The surface this binder covers is mostly loops, rich in aromatic side chains, with a few strands beside them. It belongs to a peptide-methionine (R)-S-oxide reductase from Rhabditida.

Target: MLNQNPPGPDDVGLKKLGEVKNPKEVSPSEWKKVLPAETYEVARNAGTEAPFSGAYDKFFEKGRYVCLCCGAELFNSDSKYWSGCGWPAFSKSVDNDLNIVRIEDNSHGMKRVEVRCKKCDAHLGHVFDDGPKETGERYCINSVCMAFEKKED

Starting binder: NKEEKLKKESKKLYKKYRKLILEINEKYADDPEKIIEYAEILSEILGGVDLPGGEGIVLSEEEIKKLKEANKIAEKLLKE

The two are predicted to dock like this:
């Protein structure tokens, strides 16, 4: 069995840019220099990761998930569950969307709710109303948009 | 008519799948190794099928075939 090593806190793009204070002022070209190519396409350039391809789809280690672009805390492993659809799923966000914004998305003839990182505007995925009974919600998140921290900071 | 039939069948199969997955998560909430095992089984069946969720999902005939098989297997896994 191959050991999968998902991105950690040192892989966060904003840390690689040095003393940037406001992640919303980081240019697309700066993000492209410090983010993995697939992360850049999905988080910054309106792409989507393929289903069943991400590091966190079958990943259930205890810890927290942060925005791979800017490091904002997004989800805790306590709310992670198996989606069955090939993307990581969470039943709730940290502190009721502390670092998440919701945007109506009517693309592709469907009515969906996009979720983005509040701090840096990275596209993360979508939230649906077909989740576990405790919240009724399913945050369906692209793995390439997140880093994972096993230890609490 | 064929498109209408596919849309109706897609919605029915997807709704059933979502329910089965939630039941598996509940039954095996304390057994992540079992969840991973089941995830690997179902992901092999559904490889490449895009199931993003939401209303208005329409699957191709090939995707419906895979989802029917996935539902069948998920039912068996719940009985283990």
């Amino acid at each position: 069995m191959l050991n999968q090593n998902p991105p950690g806190p040192d892989d966060v793009g904003l840390k690689k840019l040095g003393e940037v204070k406001n992640p919303k002022e980081v240019s697309p070209s700066e993000w492209k220099k410090v983010l993995p190519a697939e992360t850049y396409e999905v988080a910054r350039n309106a792409g989507t990761e393929a289903p069943f391809s991400g590091a966190y789809d079958k990943f259930f280690e205890k810890g927290r998930y942060v925005c791979l672009c800017c490091g904002a805390e997004l989800f805790n492993s306590d709310s992670k569950y198996w989606s069955g659809c090939g993307w990581p799923a969470f039943s709730k966000s940290v502190d009721n969307d502390l670092n998440i914004v919701r945007i109506e998305d009517n693309s592709h003839g469907m009515k969906r709710v996009e979720v983005r990182c509040k701090k840096c505007d990275a596209h993360l995925g979508h939230v649906f109303d077909d989740g576990p009974k405790e919240t009724g919600e399913r945050y369906c998140i692209n793995s390439v948009c997140m880093a994972f921290e096993k230890k609490e900071d | 008519n064929k498109e209408e039939k596919l849309k109706k069948e897609s919605k029915k199969l997807y709704k059933k799948y979502r329910k089965l997955i939630l039941e598996i998560n509940e039954k095996y909430a304390d057994d992540p190794e079992k969840i991973i095992e089941y995830a690997e089984i179902l992901s092999e069946i559904l490889g490449g099928v895009d199931l993003p969720g939401g209303e208005g999902i329409v699957l191709s005939e090939e995707e419906i075939k895979k989802l029917k098989e996935a539902n069948k297997i998920a039912e068996k896994l719940l009985k283990e």

Every structure and outcome here is a model's prediction, plausible but untested by experiment.

The binder starts with helix 1 along the target's Tyr81 to Cys85, helix 2 against its Phe52, Lys58, Phe60 and Trp82, and the following loop beside its Cys85. Each mutant is built on the current lead and compared with it, and changes always name binder residues.

Would we expect Gly56→Arg to bind less well than the starting design? No, we would expect comparable binding. The loop glycine has no steady contact, while arginine lies against the target's Gly109 and Met110 and hydrogen bonds to the Gly109 backbone. These contacts apparently add little, and glycine stays.

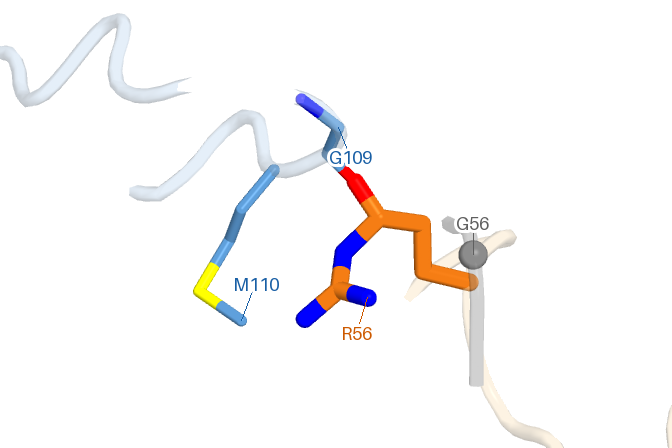
Gly56→Arg beside the target's Gly109 and Met110, with the old side chain gray, the new one orange and target residues blue. Each close-up shows one of several predicted models, with close polar atoms joined by dashes; a bond that most other predictions lack is treated as absent in the text.

Which word fits the predicted binding of Ile36→Thr + Leu46→Glu, stronger or weaker? Weaker. In the lead, these helix 2 residues rest on the target's Phe60 and Phe52 respectively, but the mutant cannot be placed reliably on the target. Polar groups may suit those rings poorly, though we cannot blame either change alone.

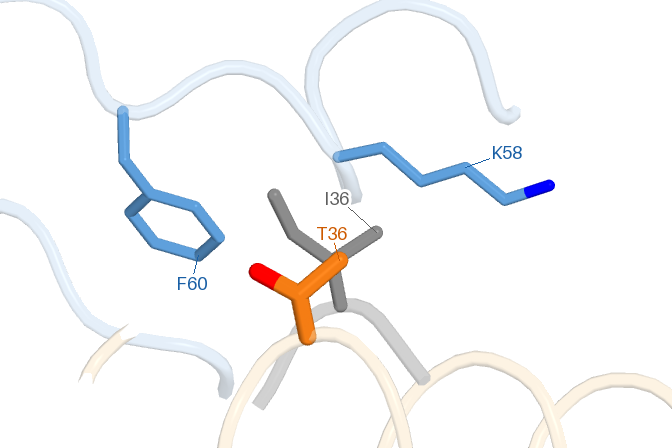
Ile36→Thr with the target's Lys58 and Phe60.

Does Tyr17→Trp strengthen binding in the model? Yes, it does. Like tyrosine, this helix 1 tryptophan sits on the target's Gly84 and hydrogen bonds to its backbone, but it also reaches Trp82. The larger ring probably buries more surface without sacrificing the bond, and we carry it forward.

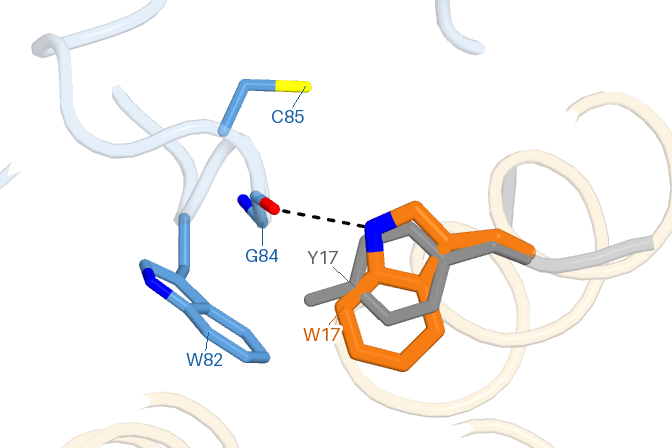
Tyr17→Trp with the target's Trp82, Gly84 and Cys85.

On this new lead, does Gly56→Arg retain less predicted affinity? No, it retains about the same. Where glycine makes no steady contact, arginine only grazes the target's Gly109 and Met110, so the lead stands.

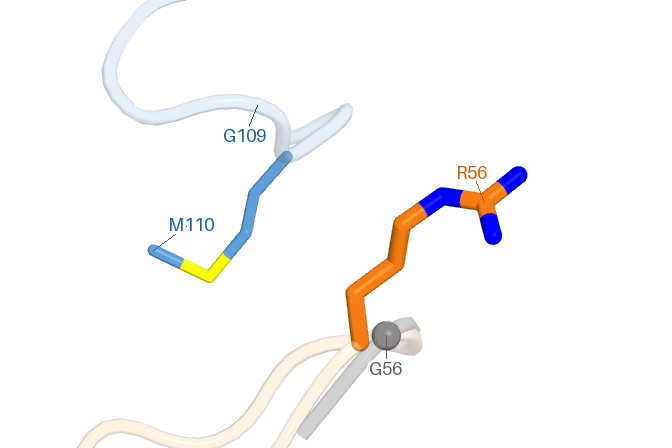
Gly56→Arg near the target's Gly109 and Met110.

Should we expect poorer binding from Pro52→Met? No, we should expect better. The loop proline only brushes the target's Trp87, Arg112, Phe128 and Arg138. Methionine settles against Trp87, Phe128 and Cys140, and its backbone hydrogen bonds to Arg138. A long, flexible, nonpolar side chain seems to fill a pocket that proline leaves mostly empty. The binder's Asp50 also gains contact with Trp87, although its Arg18 loses a salt bridge to the target's Asp130. Met52 joins the lead.

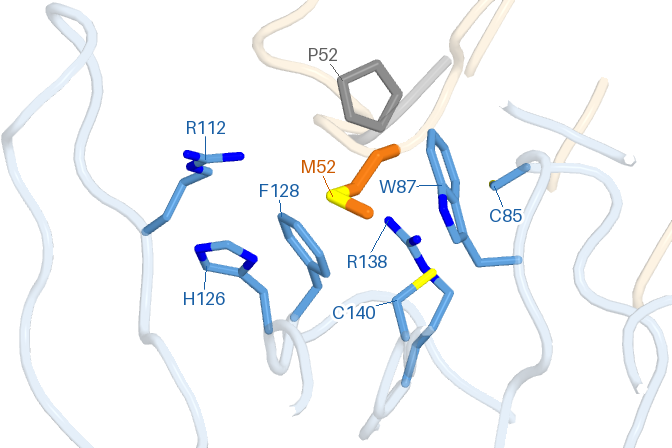
Pro52→Met among the target's Trp87, Phe128, Arg138 and Cys140.

Is Leu51→Gln computed to bind more strongly or more weakly? Much more weakly. This loop leucine packs against the target's Cys85, and their backbones share a hydrogen bond. Glutamine keeps the packing but loses the bond, while the binder's Tyr14 and Leu46 lose contacts too. Leucine probably holds the loop in position in a way a polar side chain cannot.

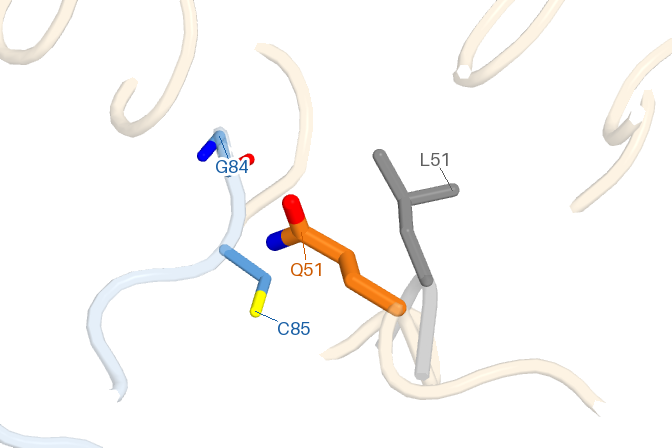
Leu51→Gln beside the target's Gly84 and Cys85.

Does Ile21→Gln + Ile36→Trp bring about stronger predicted binding? No, the modelled binding weakens. In helix 1, glutamine touches the target's Trp82 and Ser83 just as isoleucine does. In helix 2, tryptophan keeps Phe60 and adds Lys58, but the binder's Ile35 and Ala39 lose those same partners, respectively. The cost could come from polarity beside Trp82, crowding near Phe60, or both.

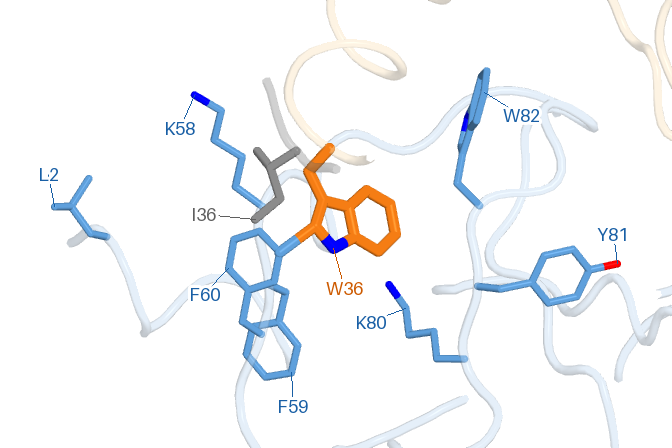
Ile36→Trp with the target's Lys58, Phe60 and Trp82.

Does Leu46→His give up any modelled affinity? No, it keeps about the same. Histidine lies on the target's Phe52 as leucine does, while helix 1 trades some contacts for others. A somewhat polar ring seems acceptable here, but leucine stays.

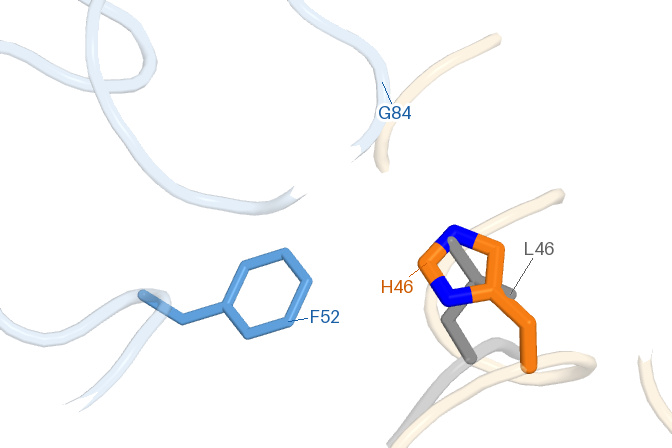
Leu46→His with the target's Phe52 and Gly84.

Would you expect Leu77→Ile to bind less well than the current lead? No, the prediction is better binding. Neither side chain, in helix 3, makes steady contact with the target. Elsewhere, the binder's Gly53 gains a backbone hydrogen bond to the target's Arg112, Arg18 meets the target's Arg138, and Tyr14 loses its bond to the target's Asp130. The effect may be indirect, and the contacts do not really explain it. We keep Ile77.

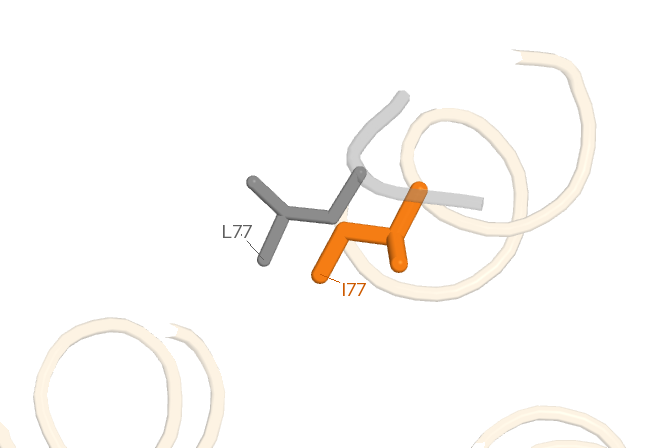
Leu77→Ile, with no target residue near enough to draw.

With Ile77 in place, is Gly56→Arg predicted to be stronger or weaker? Neither; it is about equal. Glycine skims the target's Met110, and arginine skims both Met110 and Gly109. The position seems peripheral, and it remains glycine.

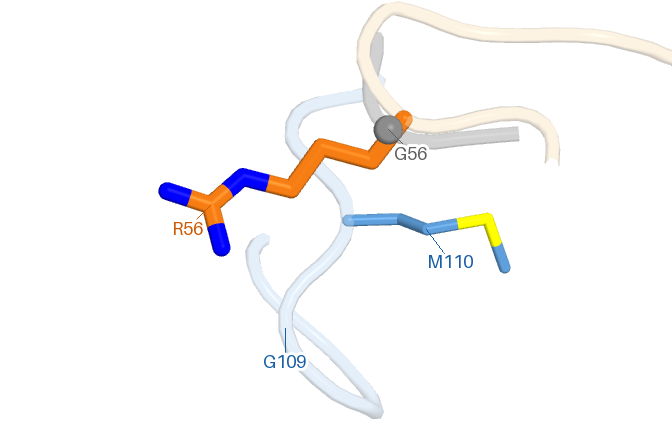
Gly56→Arg alongside the target's Gly109 and Met110.

Does Leu22→Ile tighten the computed binding? No, it roughly matches the lead. From helix 1, leucine covers the target's Tyr81, Gly131 and Pro132, and isoleucine keeps the latter two. Its similar nonpolar bulk appears sufficient, but we stay with leucine.

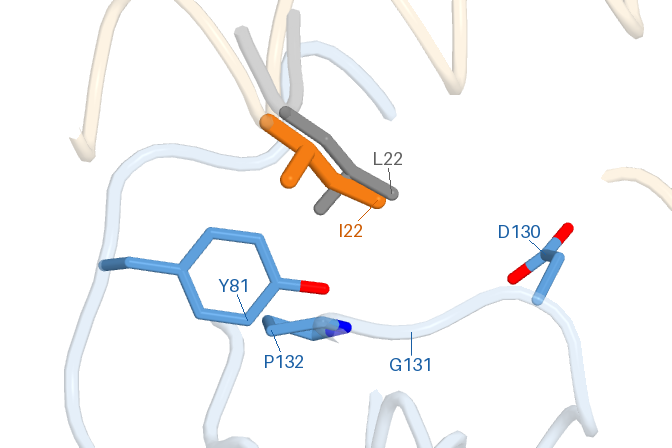
Leu22→Ile with the target's Tyr81, Gly131 and Pro132.

Is Gly54→Ile left with less predicted affinity than the current lead? Yes, it has less. The loop glycine lightly touches the target's Lys111, Arg112 and Phe128. Isoleucine presses on Met110 and Arg112, but the binder's Gly53 loses its bond to Arg112. A branched side chain may deny the loop a shape that glycine allows.

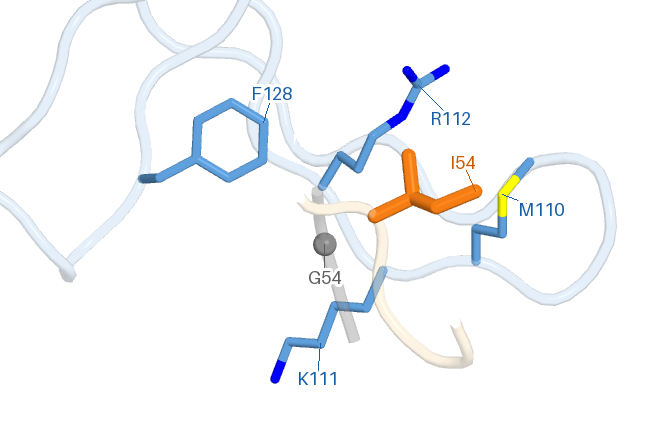
Gly54→Ile with the target's Met110, Lys111, Arg112 and Phe128.

Is Ile35→Leu + Leu51→Glu expected to bind less well than the current lead? Yes, its predicted binding is far weaker. In helix 2, Leu35 keeps the target's Phe60 and adds Trp82. Glu51, however, hardly reaches the target's Cys85, and the backbone bond between them is gone. Further along the loop, Met52 loses the target's His126 and Gly53 loses Arg112. The earlier glutamine result makes position 51 the likelier cause, although this pair cannot prove it.

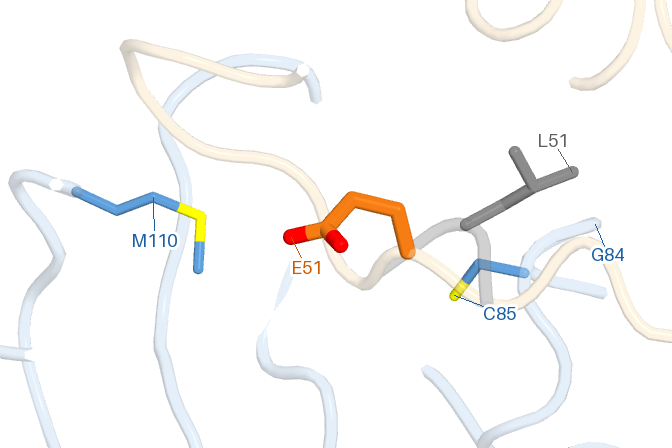
Leu51→Glu with the target's Gly84, Cys85 and Met110.

Stronger or weaker: what does the model say of Leu22→Arg + Ala39→Val? Weaker, by a wide margin. Arginine gives up leucine's packing on the target's Tyr81, Gly131 and Pro132 for glancing contact with Asp130 and Gly131. In helix 2, alanine fits against the target's Lys58 and Trp82, whereas valine keeps only Trp82. Lost nonpolar cover and extra bulk in a tight spot are both plausible causes.

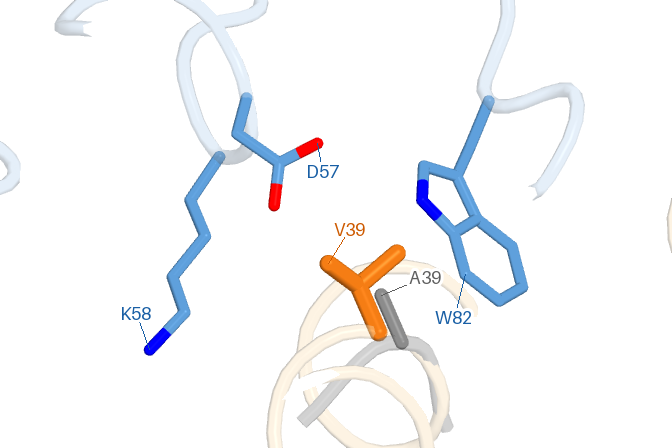
Ala39→Val with the target's Asp57, Lys58 and Trp82.

Does Val49→Ile + Gly53→Asp yield stronger binding in the prediction? Yes, stronger binding is predicted. Like valine, Ile49 only brushes the target's Pro51 and Phe52, now with Cys85 as well. Asp53 replaces glycine's backbone bond to the target's Arg112 with a salt bridge and rests against Met110. Meanwhile, Tyr14 switches its hydrogen bond from the target's Arg138 to Asp130, and Arg18 is no longer near the like charge of Arg138. The salt bridge is an appealing explanation, but these loop changes are only tested together. Both go forward.

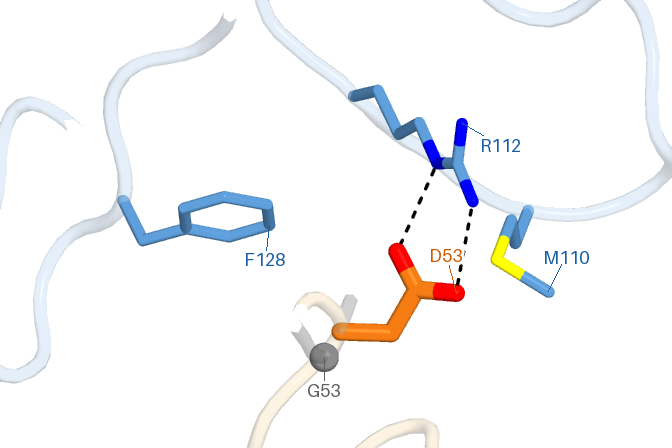
Gly53→Asp with the target's Met110, Arg112 and Phe128.

Does Arg18→Asn hold less computed affinity than the current lead? No, it holds about the same. Arginine, in helix 1, leans on the target's Asp130, while asparagine hydrogen bonds to that residue's backbone. A positive charge seems unnecessary here, though arginine stays.

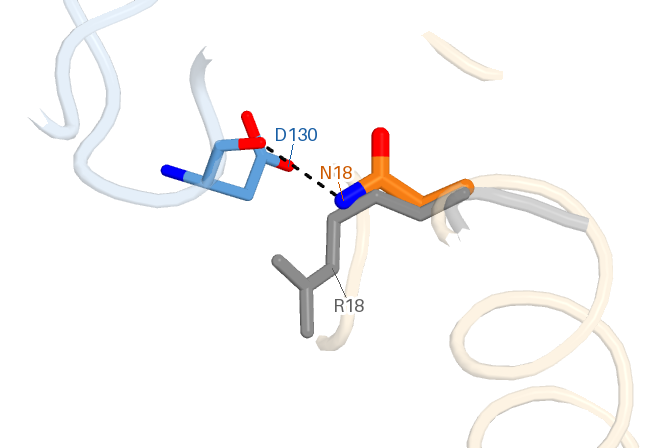
Arg18→Asn beside the target's Asp130.

The best design thus carries Tyr17→Trp + Val49→Ile + Pro52→Met + Gly53→Asp + Leu77→Ile. It is predicted to bind far better than the start, with a confidently modelled interface.

Final binder: NKEEKLKKESKKLYKKWRKLILEINEKYADDPEKIIEYAEILSEILGGIDLMDGEGIVLSEEEIKKLKEANKIAEKILKE

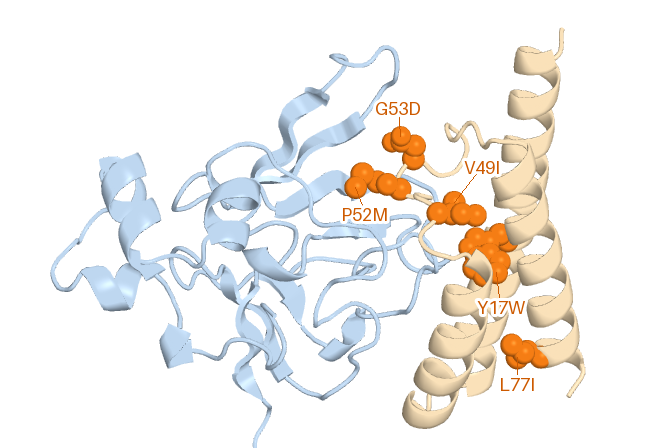
The final complex, with the target pale blue, the binder pale orange and the side chains that differ from the start as orange spheres.

What, then, does this target want? In the binder's loop, the predictions favor leucine at 51 against the target's Cys85, methionine at 52 among Trp87, Phe128 and Cys140, and glycine at 54. They also favor aspartate at 53 facing the target's Arg112, at least alongside Ile49.

On the helices, they favor tryptophan at 17 over the target's Trp82 and Gly84, and leucine or isoleucine at 22 by its Pro132. Isoleucines at 21 and 36 and a small alanine at 39 look worth keeping, on evidence from paired changes only. Ile77 helps for unclear reasons, while positions 18, 46 and 56 accept Asn, His and Arg respectively without benefit.

Above all, the predictions argue against a polar or charged residue at 51, and also against bulk at 54 and the pairing of Arg22 with Val39.